Nanobody mutations at the interface with Soj

The target is the bacterial sporulation initiation inhibitor protein Soj: MAKIIAIVNQKGGVGKTTTAVNITAALALSGAKVLLCDFDPQANATSGLGVDKKIVTNSVYDMLINEALPEKCVTHTEYGDVIPSCSALAGATVELISLEKREYRLQKQLDYLRSAYDYILIDCPPSLELLTLNALCASDSILIPVQCEYYALEGLSDLMSTMRAVKRTLNPRLEIFGVLLTMFDGRTNFSNQVAQEVRRHFPGKTFKSVIPRNVRIAEAPSYGVPVFAYDRTSKGALAYMAVAEEILRK

The starting binder is a nanobody, numbered sequentially along its chain: QVQLVETGGGSVQAGDSLTLSCAASERISSFIVMGWYRQVPGKEREPVAALIPEFDFTNYADSVEGRFTISRDNAKNTMYLRMSSLKPEDTAVYYCAAKGRAPYGPARDYWGQGTQVTVSS

A model of the two together, with the target as the first chain:
């Protein structure tokens, strides 16, 4: 049965989609059966795995709103399977408001896919609205990329408040899978301060591997590929492979 | 409604110390971040110091680091700014600010009414 892991942070620009794409690909390269559910209307994870979002016929929107069969919404790629997103998902919050069990629609659909995969990852939208609640209710745990920058701990504190509320009221099984330090620059005192605070507050839950600031990670999305397919020897590619090894051992 | 009330402003000489207080109507732990801002007339409000209660993490503007200390008393729901080695350029209206926890919606910002600090040379 698949572990369902939401990749979340409430601050934009924290490498959420990059983490989702590259961990999916790294787990798949390591032999795991992996599905990435692109749950962001921008569809950047869809494009990042090489799927053209303009020709997608069955998307996460169709699965969520129109109850399309989950297996019909899966696109196979050489980097793992994906449920593509589309811009129509931006309007789904309004459509969900009047529906029964509106927080649990994604859970219902993804539960049908658990037996086919080892991991199901969800690339969550950046805002705290009904789409994000659907992702958190569908998930067993959350993976939190934290960019080592000035506002990182504020964003993390905000997310923890959300996670605690969801755990109390909507999904009692929700746990922290891990915190992943991203865009790390060990030469700066501030990056090291953030890393130290995260490690202190999440003992045993902070990944040992860190994702460095790396130009190859930033370049790969414009080619529609994960970083190891773009430059498999880059520090970025090696770092995501190390993160995947940590995930497989959990 | 969250209320933030600053006290402790006043006029002092350069080199003196002054401590500002911000009494909150809620527990300090109910905020994502609290902090102090200051504003000189005709200029934008600028950050001075911040406290993230969950991590007990503090941060300071470069212009005040080493001279100012932010702290809190959880039992009194009060945040402090101890200002030492004050300079005339520290003259401003000082505001207490906080961002509330909003687990299902956008966080709301709260501001005090401000307290004047005047540093004479």
């Amino acid at each position: 049965m698949a572990k369902i892991i939401a990749i979340v942070n409430q601050k934009g620009g924290v490498g959420k989609t990059t983490t989702a794409v590259n961990i999916t690909a790294a787990l798949a390269l390591s032999g795991a059966k992996v599905l990435l559910c692109d749950f962001d209307p921008q569809a950047n994870a869809t494009s990042g795995l090489g799927v053209d979002k303009k020709i997608v016929t069955n998307s996460v929107y169709d699965m969520l709103i129109n109850e399309a069969l989950p297996e019909k919404c899966v696109t196979h790629t050489e980097y793992g399977d994906v449920i593509p997103s589309c811009s129509a998902l931006a309007g789904a919050t309004v459509e969900l408001i009047s529906l029964e069990k509106r927080e649990y629609r994604l859970q219902k659909q993804l539960d049908y896919l658990r037996s086919a995969y080892d991991y199901i990852l969800i690339d969550c939208p950046p805002s705290l609205e009904l789409l994000t609640l659907n992702a958190l209710c569908a998930s067993d745990s959350i993976l939190i990329p934290v960019q080592c920058e000035y506002y990182a701990l504020e964003g993390l504190s905000d997310l923890m408040s959300t996670m605690r509320a969801v755990k109390r009221t909507l999904n009692p099984r929700l746990e922290i899978f891990g915190v992943l330090l991203t865009m790390f620059d060990g030469r700066t005192n501030f990056s090291n301060q953030v890393a130290q605070e995260v490690r202190r507050h999440f003992p045993g839950k902070t990944f040992k591997s860190v994702i460095p600031r790396n130009v190859r990670i930033a370049e790969a999305p414009s080619y529609g590929v994960p970083v190891f397919a773009y430059d498999r020897t880059s520090k970025g590619a090696l770092a995501y492979m190390a993160v995947a090894e940590e995930i497989l051992r959990k | 409604q969250v209320q933030l009330v600053e006290t402790g402003g006043g006029s002092v000489q350069a080199g003196d110390s002054l401590t500002l207080s911000c009494a909150a109507s809620e527990r300090i732990s109910s905020f994502i971040v609290m902090g102090w801002y200051r504003q000189v007339p005709g200029k934008e409000r600028e950050p001075v110091a911040a406290l993230i209660p969950e991590f007990d993490f503090t941060n300071y503007a470069d212009s005040v680091e080493g001279r100012f200390t932010i702290s809190r008393d959880n039992a009194k729901n009060t945040m402090y700014l101890r200002m030492s080695s004050l300079k005339p350029e520290d003259t401003a209206v000082y505001y207490c600010a906080a961002k509330g926890r909003a687990p299902y919606g956008p966080a709301r910002d709260y501001w005090g009414q401000g307290t004047q600090v005047t540093v004479s040379s």

Every structure and every effect on binding described here is a computed estimate, and none has been measured.

If Y104R is made in the binder's CDR3, the binder is predicted to bind Soj less well. Y104 rests against target L133 and A165 and hydrogen-bonds to T169 and the A165 backbone. The variant has no reliable pose, but a flexible, charged arginine is plausibly a poor substitute for a ring on this nonpolar surface. The starting design remains the reference, the best design so far, on which each step builds.

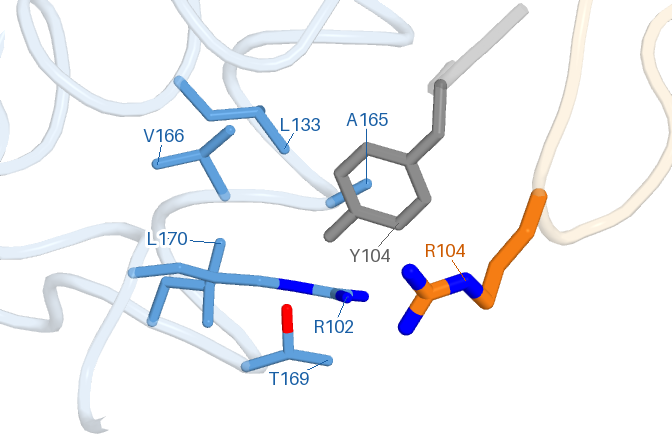
Y104R overlaid on the reference pose near target L133, A165 and T169, with the old side chain gray, the new one orange and target residues blue. Only one of the repeated predictions is pictured each time, with dashes for its possible hydrogen bonds; the text follows the consensus of the predictions, so the two can differ.

The sequence containing I32L in CDR1 and F55T in CDR2 is predicted to bind far more loosely, and is set aside. In the reference, binder I32 lies against target E154 and D158, while binder F55 touches target L153, L156, S157, H201 and F202. The variant cannot be placed with confidence. Threonine seems too small to fill the ring's place, although the two mutations are not separated.

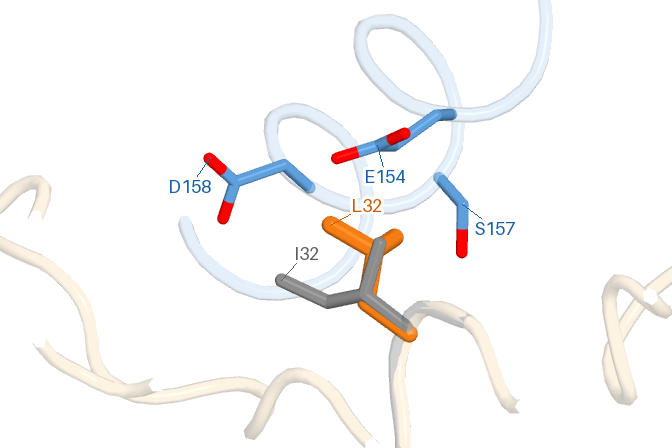
I32L overlaid on the reference pose beside target E154, S157 and D158.

In the next step, F57Y in CDR2 with Y104D sharply lowers predicted binding, and neither is kept. Binder F57 sits against target L153 and E197, and tyrosine adds only a hydroxyl to its ring. Aspartate at 104 is the more drastic change, bringing a negative charge to the surface around target L133. It is the likelier cause, but no dependable pose shows the new contacts.

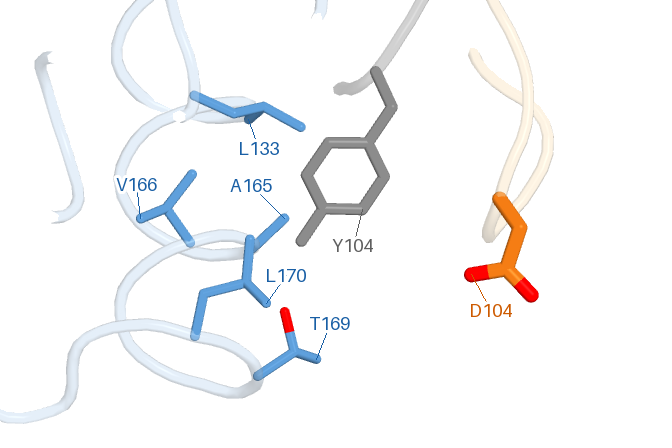
Y104D overlaid on the reference pose near target L133, A165 and T169.

Incorporating F55Q and N59M in CDR2 and A102V in CDR3 is expected to reduce affinity greatly, so the reference stands. Binder N59 only grazes target Y150, and binder A102 has no lasting contact. The variant's pose is again uncertain. Suspicion falls on replacing the well-packed F55 with a polar amide, since both variants lacking this ring fare badly, though each carries other mutations.

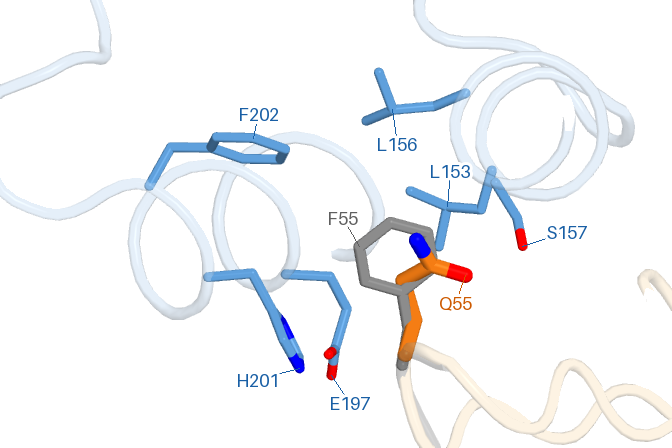
F55Q overlaid on the reference pose among target L153, L156, H201 and F202.

Predicted affinity after N59S and Y104N stands below that of the reference, and the pair is dropped. Binder S59 gains packing and a hydrogen bond with target Y150. Binder N104 preserves the hydrogen bond to target T169 but gives up the contacts with L133 and A165, and binder I32 loses touch with target E154. The polar contacts apparently cannot make up for the lost packing.

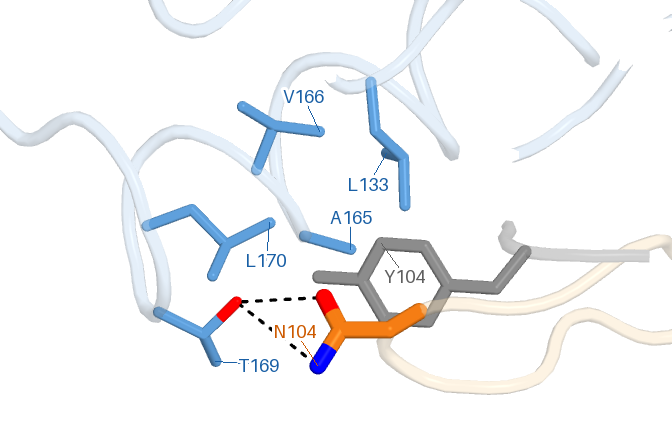
Y104N beside target L133, A165 and T169.

If F57K is made, the binder is expected to bind about equally well. Lysine still lies against target L153, presumably through its carbon chain, but loses the contact with E197 and forms no salt bridge to it. Elsewhere, binder E54 gains packing with target S157, and binder F55 a backbone hydrogen bond with target H201. A ring thus seems dispensable at 57, but with no clear gain the reference keeps F57.

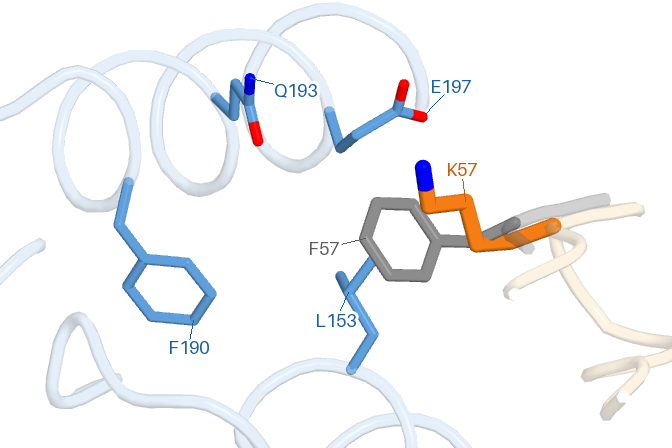
F57K near target L153, F190, Q193 and E197.

The sequence containing I52M in CDR2 with R101N and P103K in CDR3 is modelled as binding far more loosely, and is discarded. Three sets of contacts are altered at once. Binder I52 touches target L153 and E154, binder R101 hydrogen-bonds to target S157, and binder P103 meets target A165 and makes a backbone hydrogen bond with T162. With no trustworthy pose for the variant, the loss cannot be assigned to any one mutation.

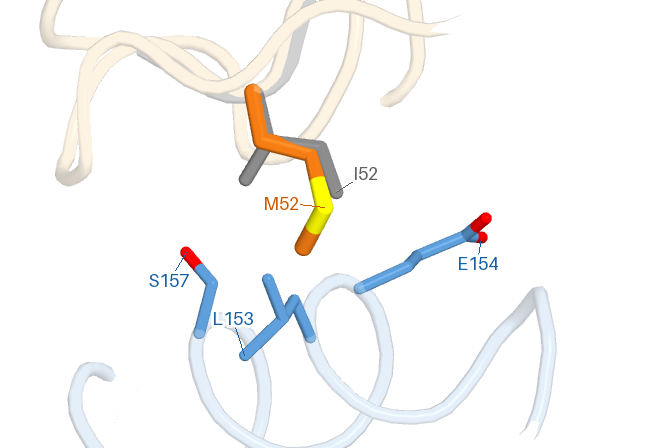
I52M overlaid on the reference pose beside target L153, E154 and S157.

Here Y104F raises predicted binding, and the variant becomes the reference. Removing the hydroxyl costs the hydrogen bonds to target T169 and the A165 backbone. The ring, however, keeps its hold on target L133 and A165 and now also reaches V166 and L170. Because the mutation comes alone, the gain is its own, and it suggests that this patch rewards nonpolar contact more than hydrogen bonding.

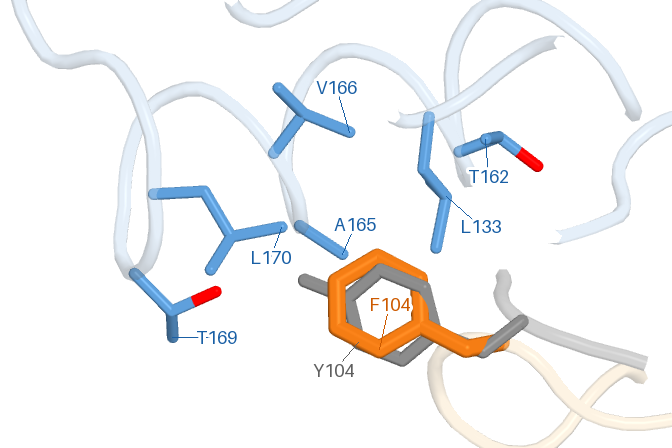
Y104F among target L133, A165, V166 and L170.

Incorporating V33I in CDR1 and F104S is predicted to reduce affinity severely, and both are rejected. Binder I33 touches target E154 just as valine does. Serine at 104 makes no stable contact, abandoning all four of the ring's nonpolar partners, and binder I32 also slips from target E154. The vacated patch is the most likely explanation.

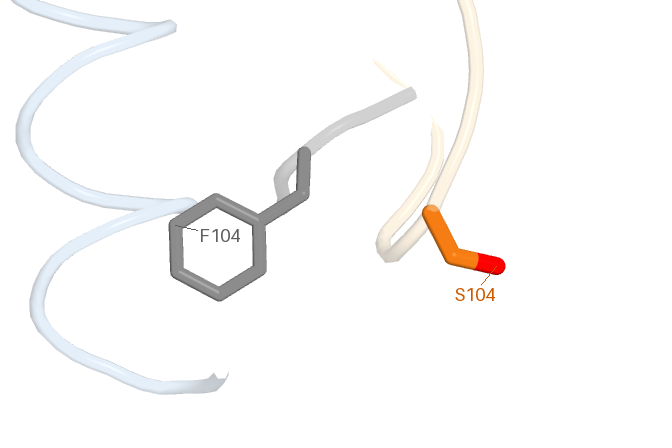
F104S, with the reference binder overlaid on the new pose and no target residue near enough to draw.

Computed affinity after I32S stands far below that of the reference, so isoleucine stays. In the reference, binder I32 packs against target E154 and D158 and makes a backbone hydrogen bond with S157. Serine replaces all this with a hydrogen bond to D158. The salt bridge to target D158 passes from binder R101 to K99, and binder E54 and R101 gain hydrogen bonds to target S157. These polar gains do not compensate, which suggests that position 32 needs nonpolar bulk even beside acidic residues.

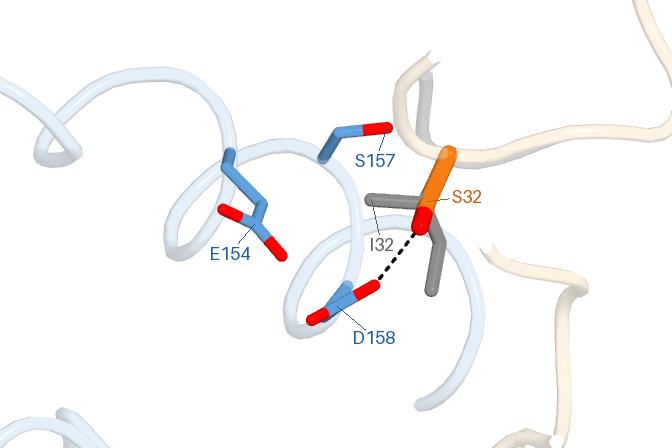
I32S beside target E154, S157 and D158.

If I32L and F104L are made together, the binder is predicted to bind less well, and the reference is unchanged. Binder L32 retains packing with target E154, S157 and D158, whereas L104 merely brushes target L133. Binder R101 trades its salt bridge with target D158 for hydrogen bonds to S157 and S161, and binder F57 loses contact with target Q193. Hydrophobicity alone seems insufficient at 104, where the broad ring covers more surface, though I32L may share in the loss.

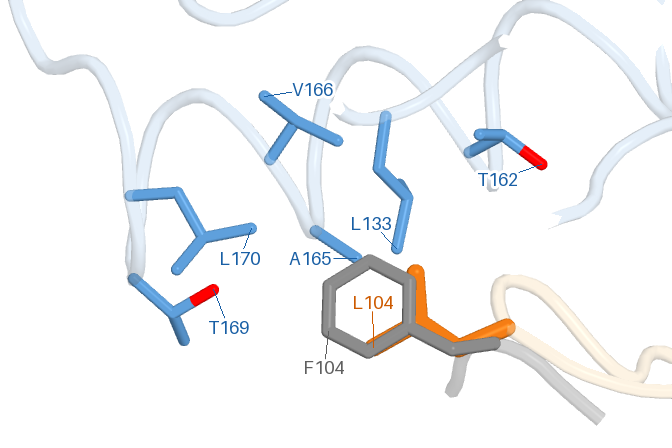
F104L near target L133, A165, V166 and L170.

The sequence containing I52V and the CDR3 mutation A107L is predicted to bind more tightly, and becomes the reference. Valine at 52 keeps isoleucine's contacts with target L153 and E154 despite being one carbon smaller. Leucine at 107 just reaches target D158, where alanine has no regular partner. Such small differences do not explain the gain, and neither mutation can be credited alone.

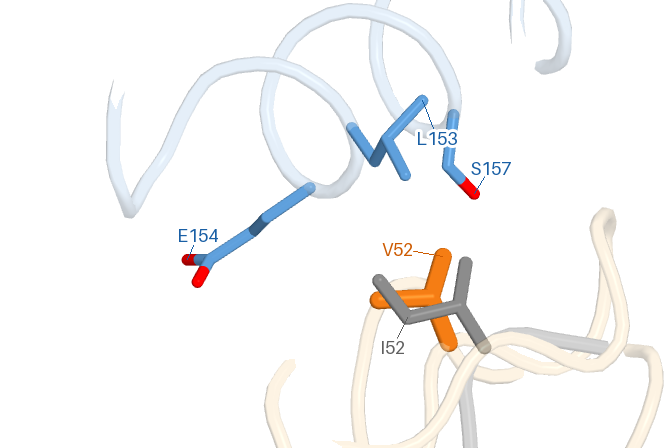
I52V beside target L153, E154 and S157.

Here S29D in CDR1 keeps predicted binding roughly steady, and is not carried forward. Neither serine nor aspartate makes a persistent contact with Soj, so the added charge probably has little to act on.

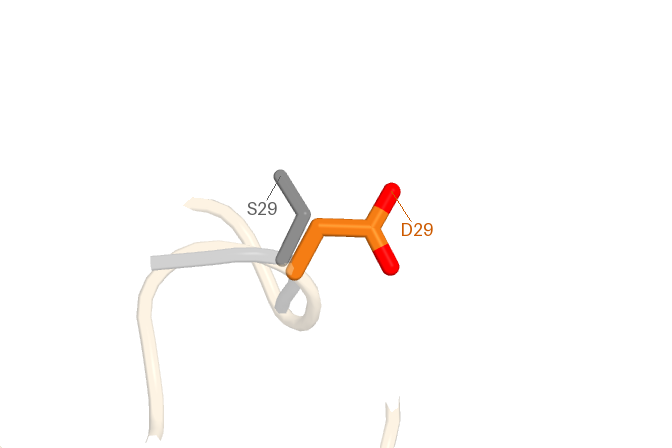
S29D, with no target residue near enough to draw.

Incorporating V52T, F104Y and L107P is expected to reduce affinity steeply, and the reference is retained. Binder T52 keeps target L153 but loses E154, while P107, like leucine, only skims target D158. Binder Y104 regains its hydrogen bonds at the expense of target V166 and L170, undoing the earlier gain. The salt bridges from binder K99 to target E154 and from binder R101 to target D158 also disappear. Several losses may therefore add up.

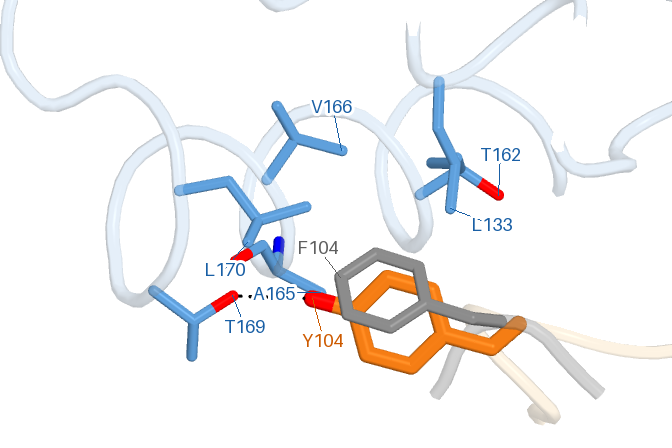
F104Y among target L133, A165, V166, T169 and L170.

Predicted affinity after M34I in CDR1 with G100Y and P103A in CDR3 stands above that of the reference, and all three are adopted. Positions 34 and 100 make no steady contact with Soj before or after, and alanine at 103, like proline, lightly touches target A165. The new contacts arise in CDR2, where binder E54 packs against and hydrogen-bonds to target H201, and binder F55 makes a backbone hydrogen bond with target R200. Binder K99 loses its salt bridge with target E154. The mutations may act indirectly on loop shape, but their separate roles are unknown.

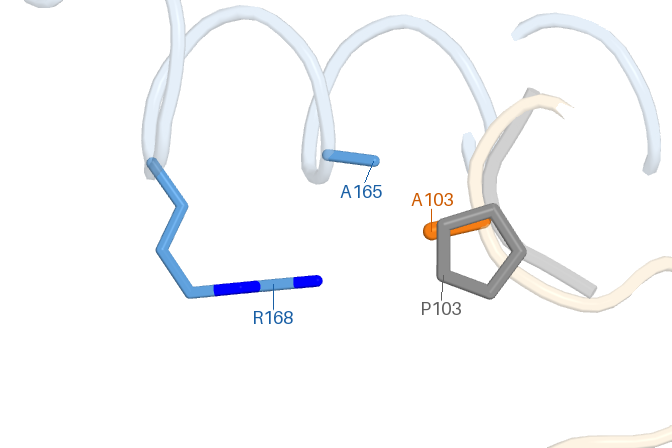
P103A near target A165 and R168.

If I32Q, V52K and F57L are made, the binder is predicted to bind far less well, and none is kept. In the reference, binder I32 and V52 both lie against target E154, and binder F57 spans target L153, F190 and E197. No convincing pose emerges for the variant. Polar side chains at 32 and 52 may disrupt close packing, even though lysine could in principle pair with target E154, but no single cause is isolated.

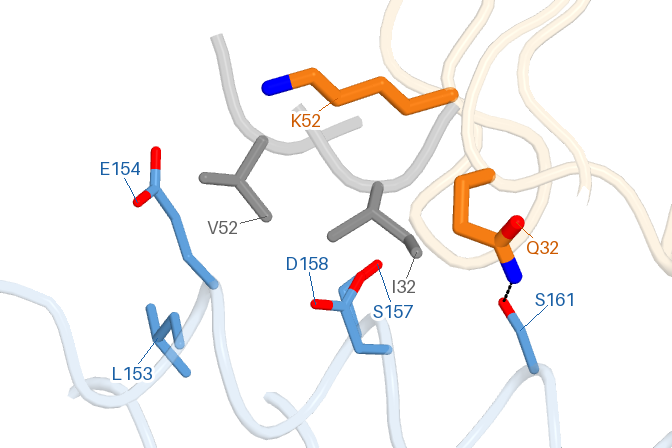
I32Q and V52K overlaid on the reference pose near target L153, E154, S157 and D158.

The best design carries M34I, I52V, G100Y, P103A, Y104F and A107L. It has a confidently modelled interface and is predicted to bind far better than the starting design.

Its sequence is: QVQLVETGGGSVQAGDSLTLSCAASERISSFIVIGWYRQVPGKEREPVAALVPEFDFTNYADSVEGRFTISRDNAKNTMYLRMSSLKPEDTAVYYCAAKYRAAFGPLRDYWGQGTQVTVSS

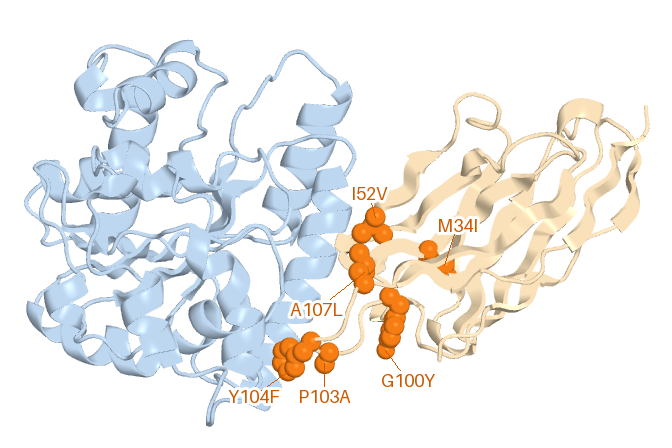
The whole final complex, with Soj pale blue, the binder pale orange and side chains that differ from the start as orange spheres.

Against Soj, the predictions favor a binder that packs nonpolar side chains onto a largely helical surface. The clearest preference is for phenylalanine at binder position 104, covering target L133, A165, V166 and L170. Tyrosine does less well there, and every variant with a non-aromatic replacement loses ground. A second phenylalanine at 55, against target L153, L156, H201 and F202, appears worth preserving, although it is never changed alone. Isoleucine is favored at 32, beside target E154 and D158, with compact aliphatic residues at 33 and 52 also meeting E154.

Around this core, binder E54 pairs with target R164, binder R101 with target D158, and binder N59 hydrogen-bonds to target Y150. Position 57 tolerates lysine, and position 29 tolerates aspartate. What the predictions most consistently disfavor is a small or polar side chain at 32, 55 or 104, even where, as at 32 and 104, it offers a hydrogen bond in return.